# Shaping a minibinder for a DUF3993 protein

The target is a DUF3993 domain-containing protein from Bacillaceae. Its binding site consists mostly of loops, offering exposed backbone and nonpolar patches bordered by acidic side chains.

Target sequence: MKALSTIVAASVLFFSMGSPATGETVSVKTDRPHQSVQDQTTVKQRSFNMLQAAYQTQISLSSKERTKSEMKRILAPYFTDDMADIYLKHNAVKGQKQFIVYGTDFPILSIPFFSYGPETKLKDKGDKRIIYQFFEKTDEGPVSYDNHYEAVTLTKTGGKWKVSSITESKEEPK

Starting 64-residue minibinder: MPEGYKVNPEKLAEAEARFAELVRSGKDFAEAVQIVLAEFEPKNKYEVGPYQAILWALYQRLRR

The two are predicted to dock like this:
């Protein structure tokens, strides 16, 4: 059959999302004191939830062939325009009639497989948020790599937090 | 790509065999890929691409 009419790839990675069991104590503050540990926990939780949703949109692009305009519209809630354009340039391939995001040798600009637990860190820099994690060297599975960090930068533009950068490095993000 | 990155295609053979079994049993590509990825659980984002690419190529051969 020429169409992938079922949403496939999204479901495998759904249960790799850790339970959002953190944040059980909801202390909703009505003022804006920027010193609360509760505020940083809430920012972290919201950032994690946003990244998990962003990941789901990337995975959804494997479900069927679409135009690139349609794919960009699907990415737009979670990715800056530049990120969506670069992502599709590298990952969308021509199918039978239109395009599909389908298995490349390097998943350029894919959301990292964060654990969203204690190992996933956040640095809040005001108009940017950097979410990152250390990944240990592996040579046991279908791919090998050395120790490294993977990081996602969120930028607030027009009142919305969107993924504006995905990078990897040997050293901890600054 | 991180340093030391390489694909180990021999580690994908079991996934290919499982996928072929699922397609022969009547699963379409979407269902079969979902099952294989769930059973073989990619450990990092770099593994997803190799799984999908090999399974797509196999699917096209099996549907001829």
């Amino acid at each position: 059959m020429k169409a992938l009419s079922t949403i496939v790839a999204a479901s495998v990675l759904f249960f790799s999302m850790g339970s959002p069991a953190t944040g059980e104590t909801v202390s909703v503050k009505t003022d804006r004191p920027h010193q609360s540990v509760q505020d940083q926990t809430t920012v972290k939780q919201r950032s994690f939830n946003m990244l998990q949703a962003a990941y789901q949109t990337q995975i959804s692009l494997s479900s069927k062939e679409r135009t690139k305009s349609e794919m960009k519209r699907i990415l737009a809630p979670y990715f800056t325009d530049d990120m969506a354009d670069i992502y599709l340039k590298h990952n969308a391939v021509k199918g039978q009639k239109q395009f599909i995001v389908y298995g490349t040798d390097f998943p350029i600009l894919s959301i990292p497989f964060f654990s969203y637990g204690p190992e996933t860190k956040l640095k809040d820099k005001g108009d940017k948020r950097i979410i990152y994690q250390f990944f240990e060297k592996t040579d046991e599975g279908p791919v090998s790599y050395d120790n490294h960090y993977e990081a996602v930068t969120l930028t607030k533009t027009g009142g919305k937090w969107k993924v504006s950068s995905i990078t990897e490095s040997k050293e901890e993000p600054k | 790509m991180p340093e030391g990155y390489k694909v180990n295609p021999e580690k994908l053979a079991e996934a290919e065999a499982r996928f072929a079994e699922l397609v022969r049993s009547g699963k379409d590509f979407a269902e079969a890929v979902q099952i294989v990825l769930a059973e073989f659980e990619p450990k990092n984002k770099y593994e997803v691409g190799p799984y999908q690419a090999i399974l797509w190529a196999l699917y096209q051969r099996l549907r001829r």

All structures and outcomes here are a model's predictions, unverified by experiment. Each design makes replacements in the template, the best binder so far.

## p.Pro2Ala/p.Glu3Arg/p.Pro42Ser

Is this design predicted to bind more strongly? No, it appears far weaker, with no reliable placement.

In the template, binder Pro2 rests against target Tyr145 and His148, while binder Glu3 forms a salt bridge with target Lys170. Losing the ring and reversing the charge may unfasten this end.

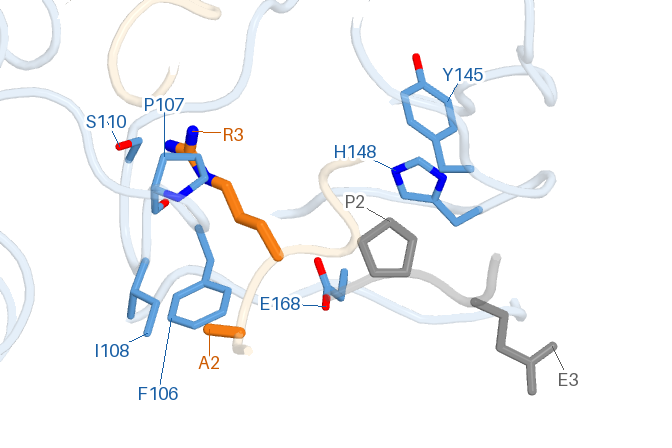
p.Glu3Arg/p.Pro2Ala overlaid on the template's pose, with old side chains gray, new ones orange, and target residues, including Tyr145 and His148, blue. These views use one predicted model apiece and draw its polar contacts as dashes; a bond that most other predictions lack is treated as absent in the text.

## p.Lys6Thr/p.Phe29Tyr/p.Lys43Arg

True or false: these replacements barely change predicted binding. False; it deteriorates.

Binder Thr6 keeps the backbone hydrogen bond to target Ser144, and binder Arg43 gains a bond to target Thr138. However, binder residue 29 loses target Tyr102, perhaps because its new hydroxyl fits poorly.

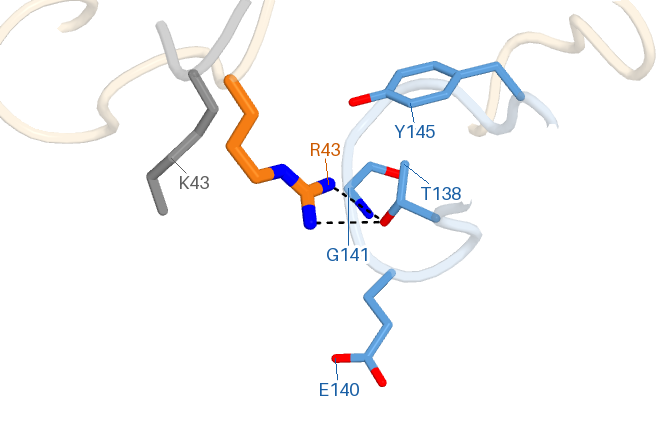
p.Lys43Arg with target Thr138, Glu140 and Tyr145.

## p.Lys45Arg/p.Tyr46Pro

Could you say whether this binder is expected to attach better? No, it attaches less well in the model, and in another pose.

Binder Arg45 pairs with target Glu136 instead of Glu150. Binder Pro46 loses the tyrosine's hold on target Pro107, Val143 and Tyr145, and proline may also disturb the helix.

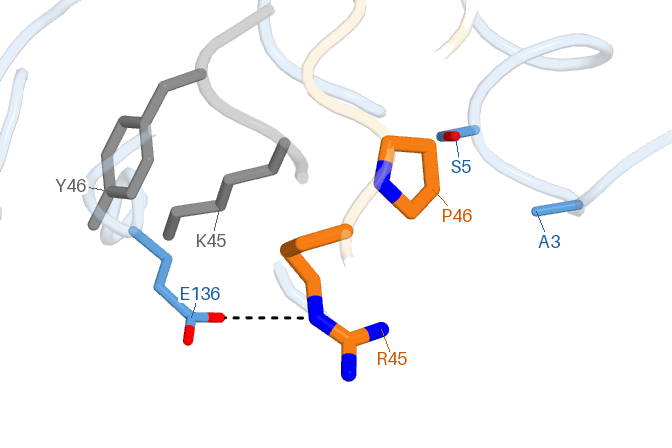
p.Lys45Arg/p.Tyr46Pro, template superimposed, with target Ala3, Ser5 and Glu136.

## p.Glu3Lys/p.Lys6Gln/p.Tyr46Ile

Do these replacements make a better predicted binder? No, a far worse one, which the model cannot place confidently.

Binder Lys3 may repel target Lys170, while binder Ile46 lacks the hydroxyl that bonds to target Glu150 and Glu168. Either could contribute.

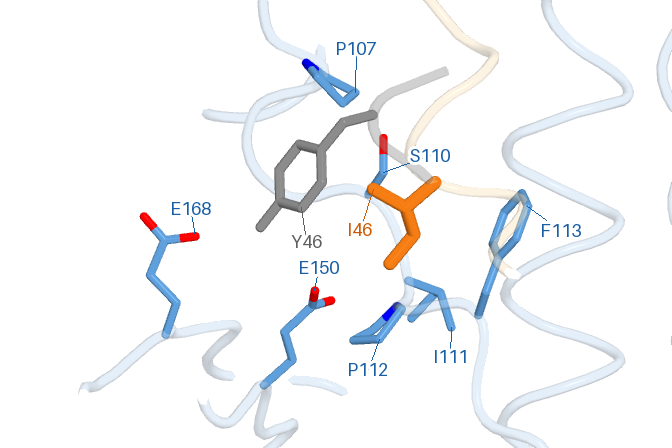
p.Tyr46Ile overlaid on the template's pose, with target Pro107, Glu150 and Glu168.

## p.Trp56Tyr/p.Arg63Leu

Is this design predicted to bind more strongly? No, it appears comparable, so the template stays.

Binder Tyr56 lies against target Tyr102 as tryptophan does, suggesting that a smaller aromatic ring suffices. Binder position 63 has no lasting contact in either form.

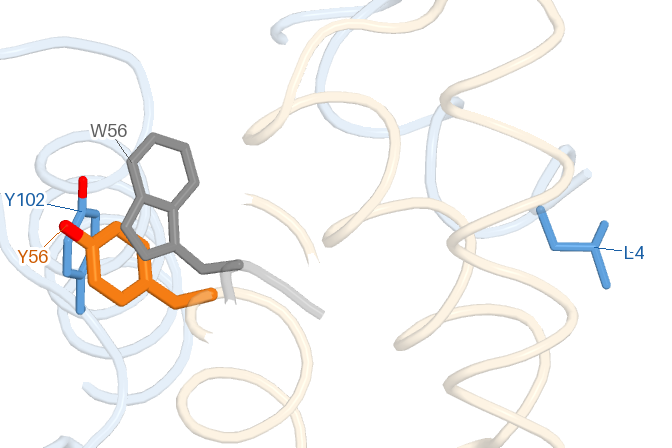
p.Trp56Tyr with target Leu4 and Tyr102.

## p.Asn8Thr/p.Lys11His/p.Tyr46Met

True or false: modelled binding changes little here. False; it deteriorates sharply, leaving the pose uncertain.

The template's Asn8 and Lys11 hold target Gly141 and Pro142, and its Tyr46 combines ring packing with hydrogen bonding. Changing them together may loosen neighboring parts of the interface.

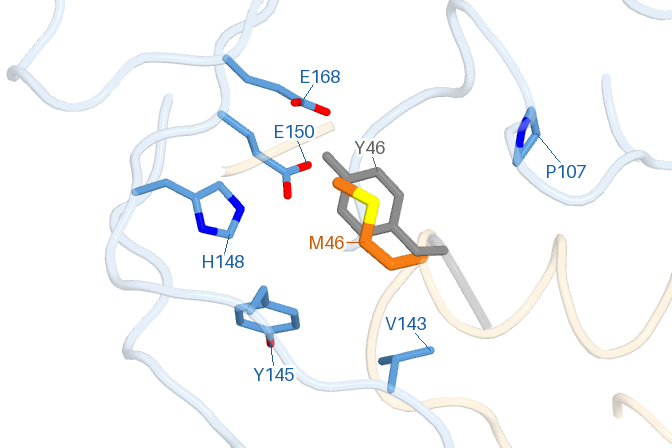
p.Tyr46Met with target Pro107, Val143 and Tyr145.

## p.Gly4Lys/p.Tyr5Leu/p.Asn44Phe

Would you expect this binder to attach better? It is predicted to attach far less well, without a dependable pose.

The template's Tyr5 hydrogen-bonds to target Asp105's backbone, and its Asn44 to target Tyr145. Leucine and phenylalanine side chains cannot do this, and losing glycine may restrict the binder's loop.

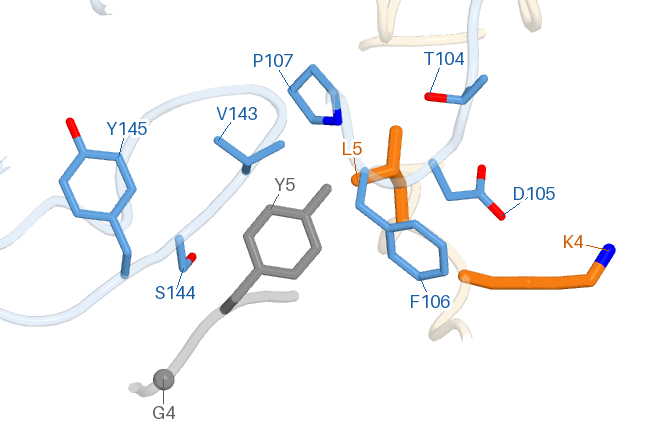
p.Tyr5Leu/p.Gly4Lys overlaid on the template's pose, with target Asp105, Val143 and Ser144.

## p.Gly4Pro/p.Gln34Leu/p.Lys45Arg

Does this combination improve the binder? No, predicted binding is far worse, and its placement is unresolved.

Binder Gln34 has no stable contact to lose. Proline may distort the binder loop beside target Asp146, and arginine may fit poorly where lysine meets target Ser110 and Glu150.

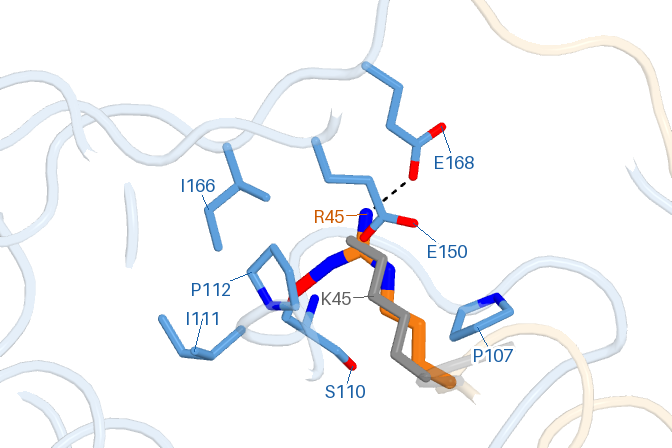
p.Lys45Arg with target Ser110, Glu150 and Glu168.

## p.Asn8Tyr/p.Glu31Asp/p.Lys45Met

Is stronger binding predicted for this design? No, it appears comparable and is not kept.

Binder Tyr8 loses asparagine's side-chain hydrogen bonds but retains the backbone bond to target Pro142 and adds packing against target Val143. Binder Met45 still touches target Ser110 without a salt bridge, suggesting that the charge is dispensable here. Binder residue 31 stays off the interface.

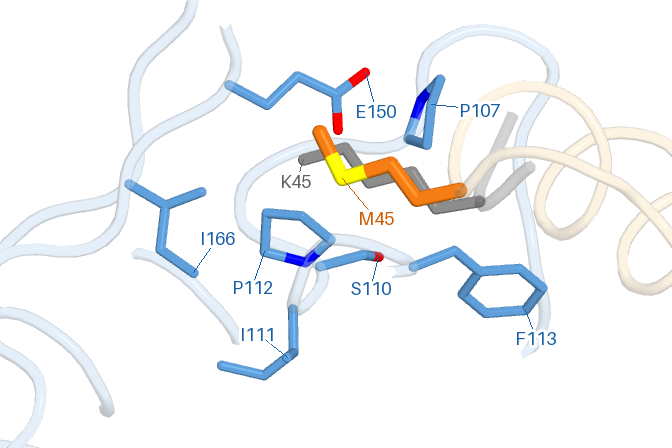
p.Lys45Met with target Ser110, Phe113 and Glu150.

## p.Tyr46Met/p.Glu47Leu

True or false: this pair leaves predicted binding nearly unchanged. False; it weakens, and the pose shifts.

Binder Met46 now meets target Ser115 and Gln133, while binder Leu47 loses glutamate's contact with target Pro142 and Val143. Nonpolar character alone seems insufficient to hold the original arrangement.

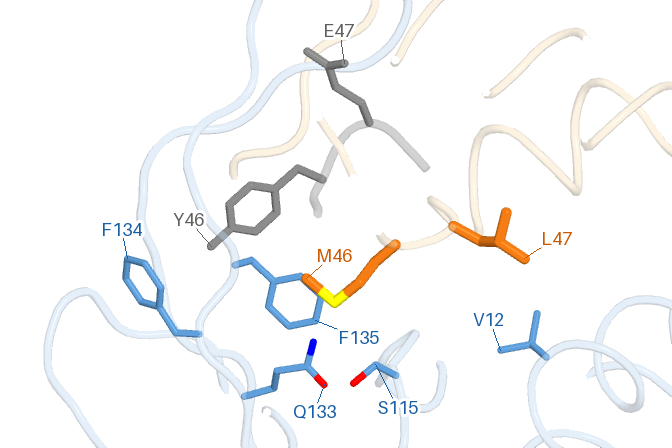
p.Tyr46Met/p.Glu47Leu, template superimposed, with target Ser115 and Gln133.

## p.Pro50Ala/p.Ala53Ser

Could you say whether this binder attaches better? Yes, far better by prediction, and it becomes the template.

Binder Ser53 trades alanine's contact with target Gly103 for packing against target Thr104 and a hydrogen bond to target Asp105. Binder Ala50 only grazes target Val143, but removing proline may steady the binder's third helix. The design does not separate these effects.

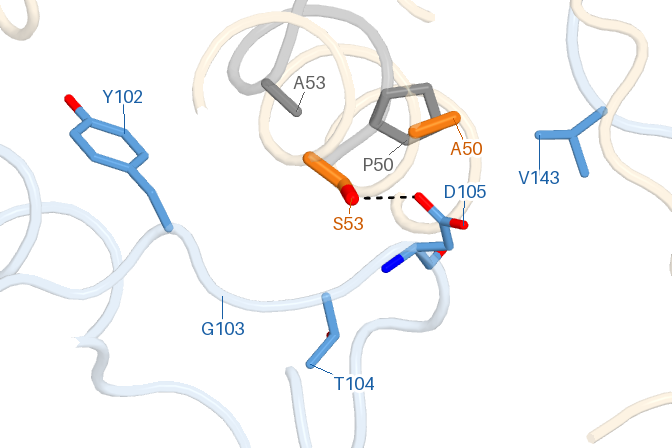
p.Ala53Ser/p.Pro50Ala with target Thr104, Asp105 and Val143.

## p.Tyr5Phe/p.Asn44Lys

Does this pair make a better predicted binder? No, a far worse one.

Binder Lys44 gains a salt bridge to target Glu150, but binder Phe5 loses the hydrogen bond to target Asp105. Binder Pro2 also leaves target Tyr145 and His148, and binder Glu3 loses its backbone bond to target Asp146. These losses may outweigh the gain.

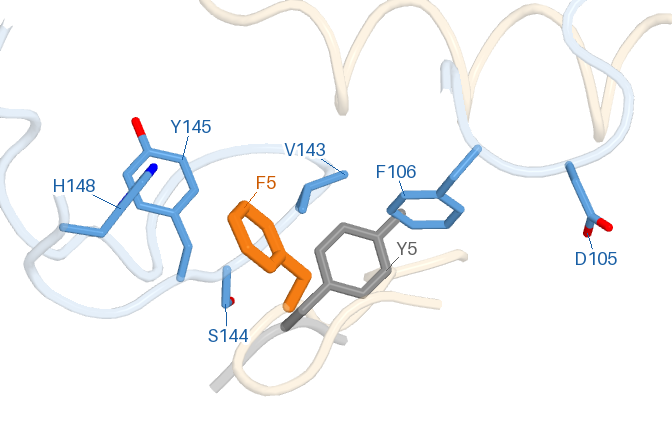
p.Tyr5Phe with target Asp105, Val143 and His148.

## p.Asn44Met/p.Glu47Val

Is this design predicted to bind more strongly? No, it appears much weaker, with no trustworthy pose.

Binder Met44 cannot reproduce asparagine's hydrogen bond to target Tyr145. Binder Val47, branched and less suited to a helix, may fit poorly against target Pro142 and Val143.

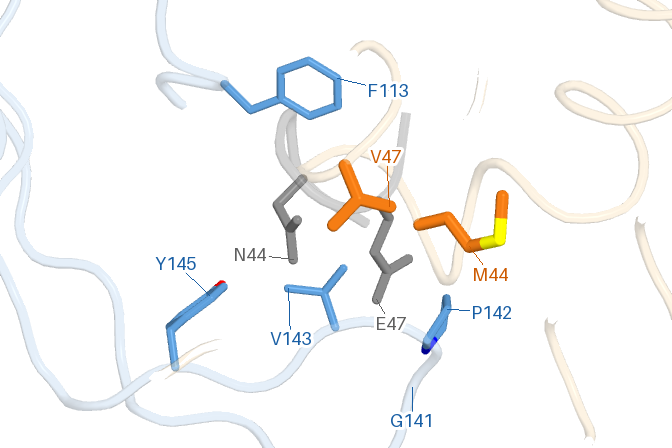
p.Glu47Val/p.Asn44Met overlaid on the template's pose, with target Pro142, Val143 and Tyr145.

## p.Glu47Asp/p.Gln52Thr/p.Ile54Thr

True or false: computed binding stays close to the template's. False; it improves, and all three replacements carry forward.

The shorter binder Asp47 stays against target Pro142 and gains a hydrogen bond to target Val143's backbone, a plausible contributor. Binder Thr52 leaves target Tyr102 to brush target Gly103 and Thr104, while binder position 54 remains out of steady contact.

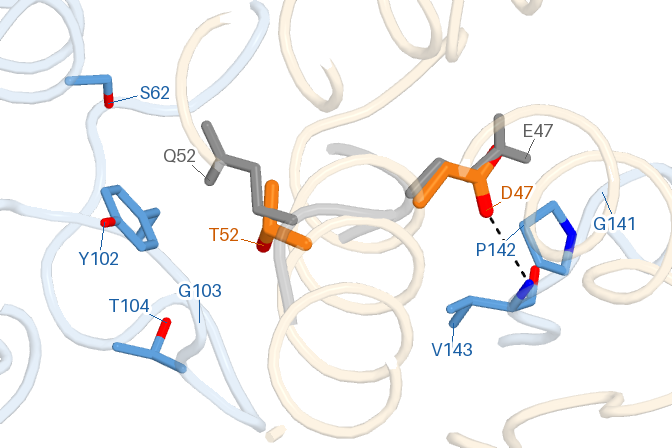
p.Glu47Asp/p.Gln52Thr with target Gly103, Thr104, Pro142 and Val143.

## p.Glu41Gln/p.Val48Ala

Would you expect better attachment after these replacements? The prediction is about as before, so neither is kept.

Binder Ala48 still meets target Phe113, suggesting that a methyl group is enough. Binder position 41 engages the target in neither form.

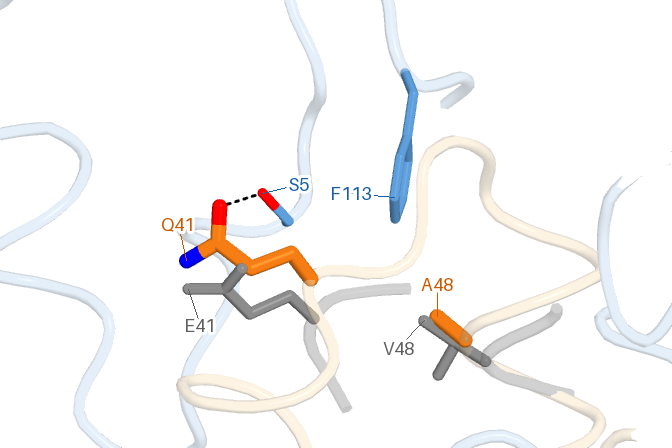
p.Val48Ala/p.Glu41Gln with target Ser5 and Phe113.

## p.Val7Ile/p.Glu41Gln/p.Val48Ala

Does this combination make a better predicted binder? Yes, and it becomes the template.

Only binder Ile7 distinguishes it from the preceding design, so that replacement appears responsible in this background. Yet isoleucine, like valine, merely skims target Pro142 and Val143, so its own contacts do not explain the gain. Nearby, binder Lys11 shifts from target Pro142 to Glu140.

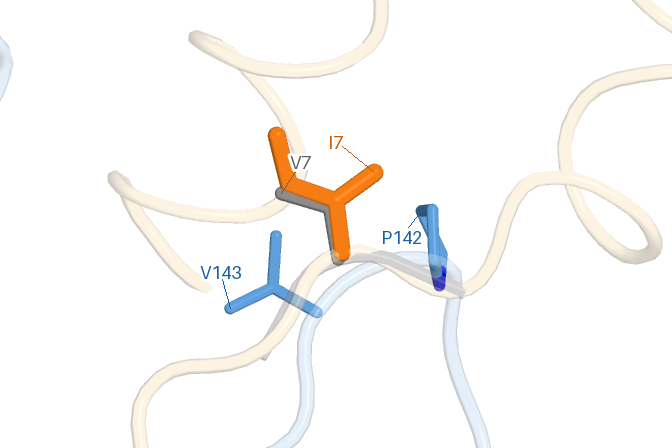
p.Val7Ile, template superimposed, with target Pro142 and Val143.

## p.Asn8Phe/p.Phe29Leu/p.Asn44Tyr

Is this design predicted to bind more strongly? No, it appears weaker.

Binder Phe8 loses hydrogen bonds to target Gly141 and Ser144, and binder Tyr44 leaves target Tyr145 for target Phe135 and Thr138. Binder Leu29 still reaches target Tyr102, so the lost polar contacts seem the likelier cause.

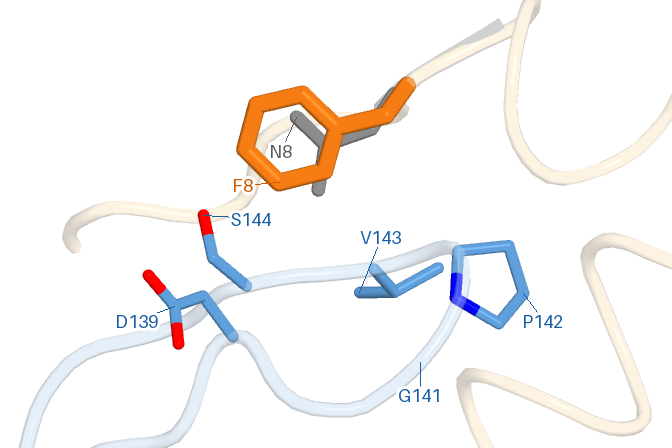
p.Asn8Phe with target Gly141, Pro142 and Ser144.

## What this target wants from a binder

The best design carries p.Val7Ile/p.Glu41Gln/p.Glu47Asp/p.Val48Ala/p.Pro50Ala/p.Gln52Thr/p.Ala53Ser/p.Ile54Thr. It is predicted to bind far better than the start, with a confidently modelled interface.

Its sequence: MPEGYKINPEKLAEAEARFAELVRSGKDFAEAVQIVLAEFQPKNKYDAGAYTSTLWALYQRLRR

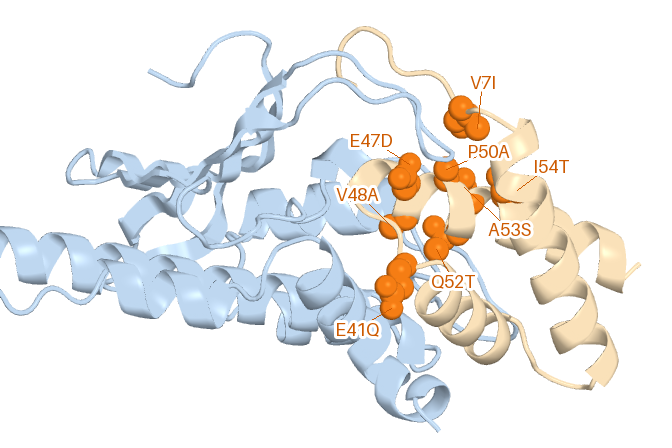
The final complex, with the target pale blue, the binder pale orange, and side chains that differ from the start as orange spheres.

The predictions favor an extended binder segment whose positions 3, 6 and 8 pair backbone to backbone with target Asp146, Ser144 and Pro142, with isoleucine at binder position 7. They also favor binder Tyr46 against target Pro107, Val143 and Tyr145, flanked by the binder's short, polar Asn44 and Asp47. Farther along that helix, binder Ala50 and Ser53 are favored as a pair, although the serine's contacts do not persist in the final model.

There appears to be room for methionine at binder position 45, alanine at 48 and tyrosine at 56. The predictions disfavor a positive charge at binder position 3, arginine at 45, and replacing binder Gly4, Tyr5, Asn44 or Tyr46, though each warning rests on designs with several replacements.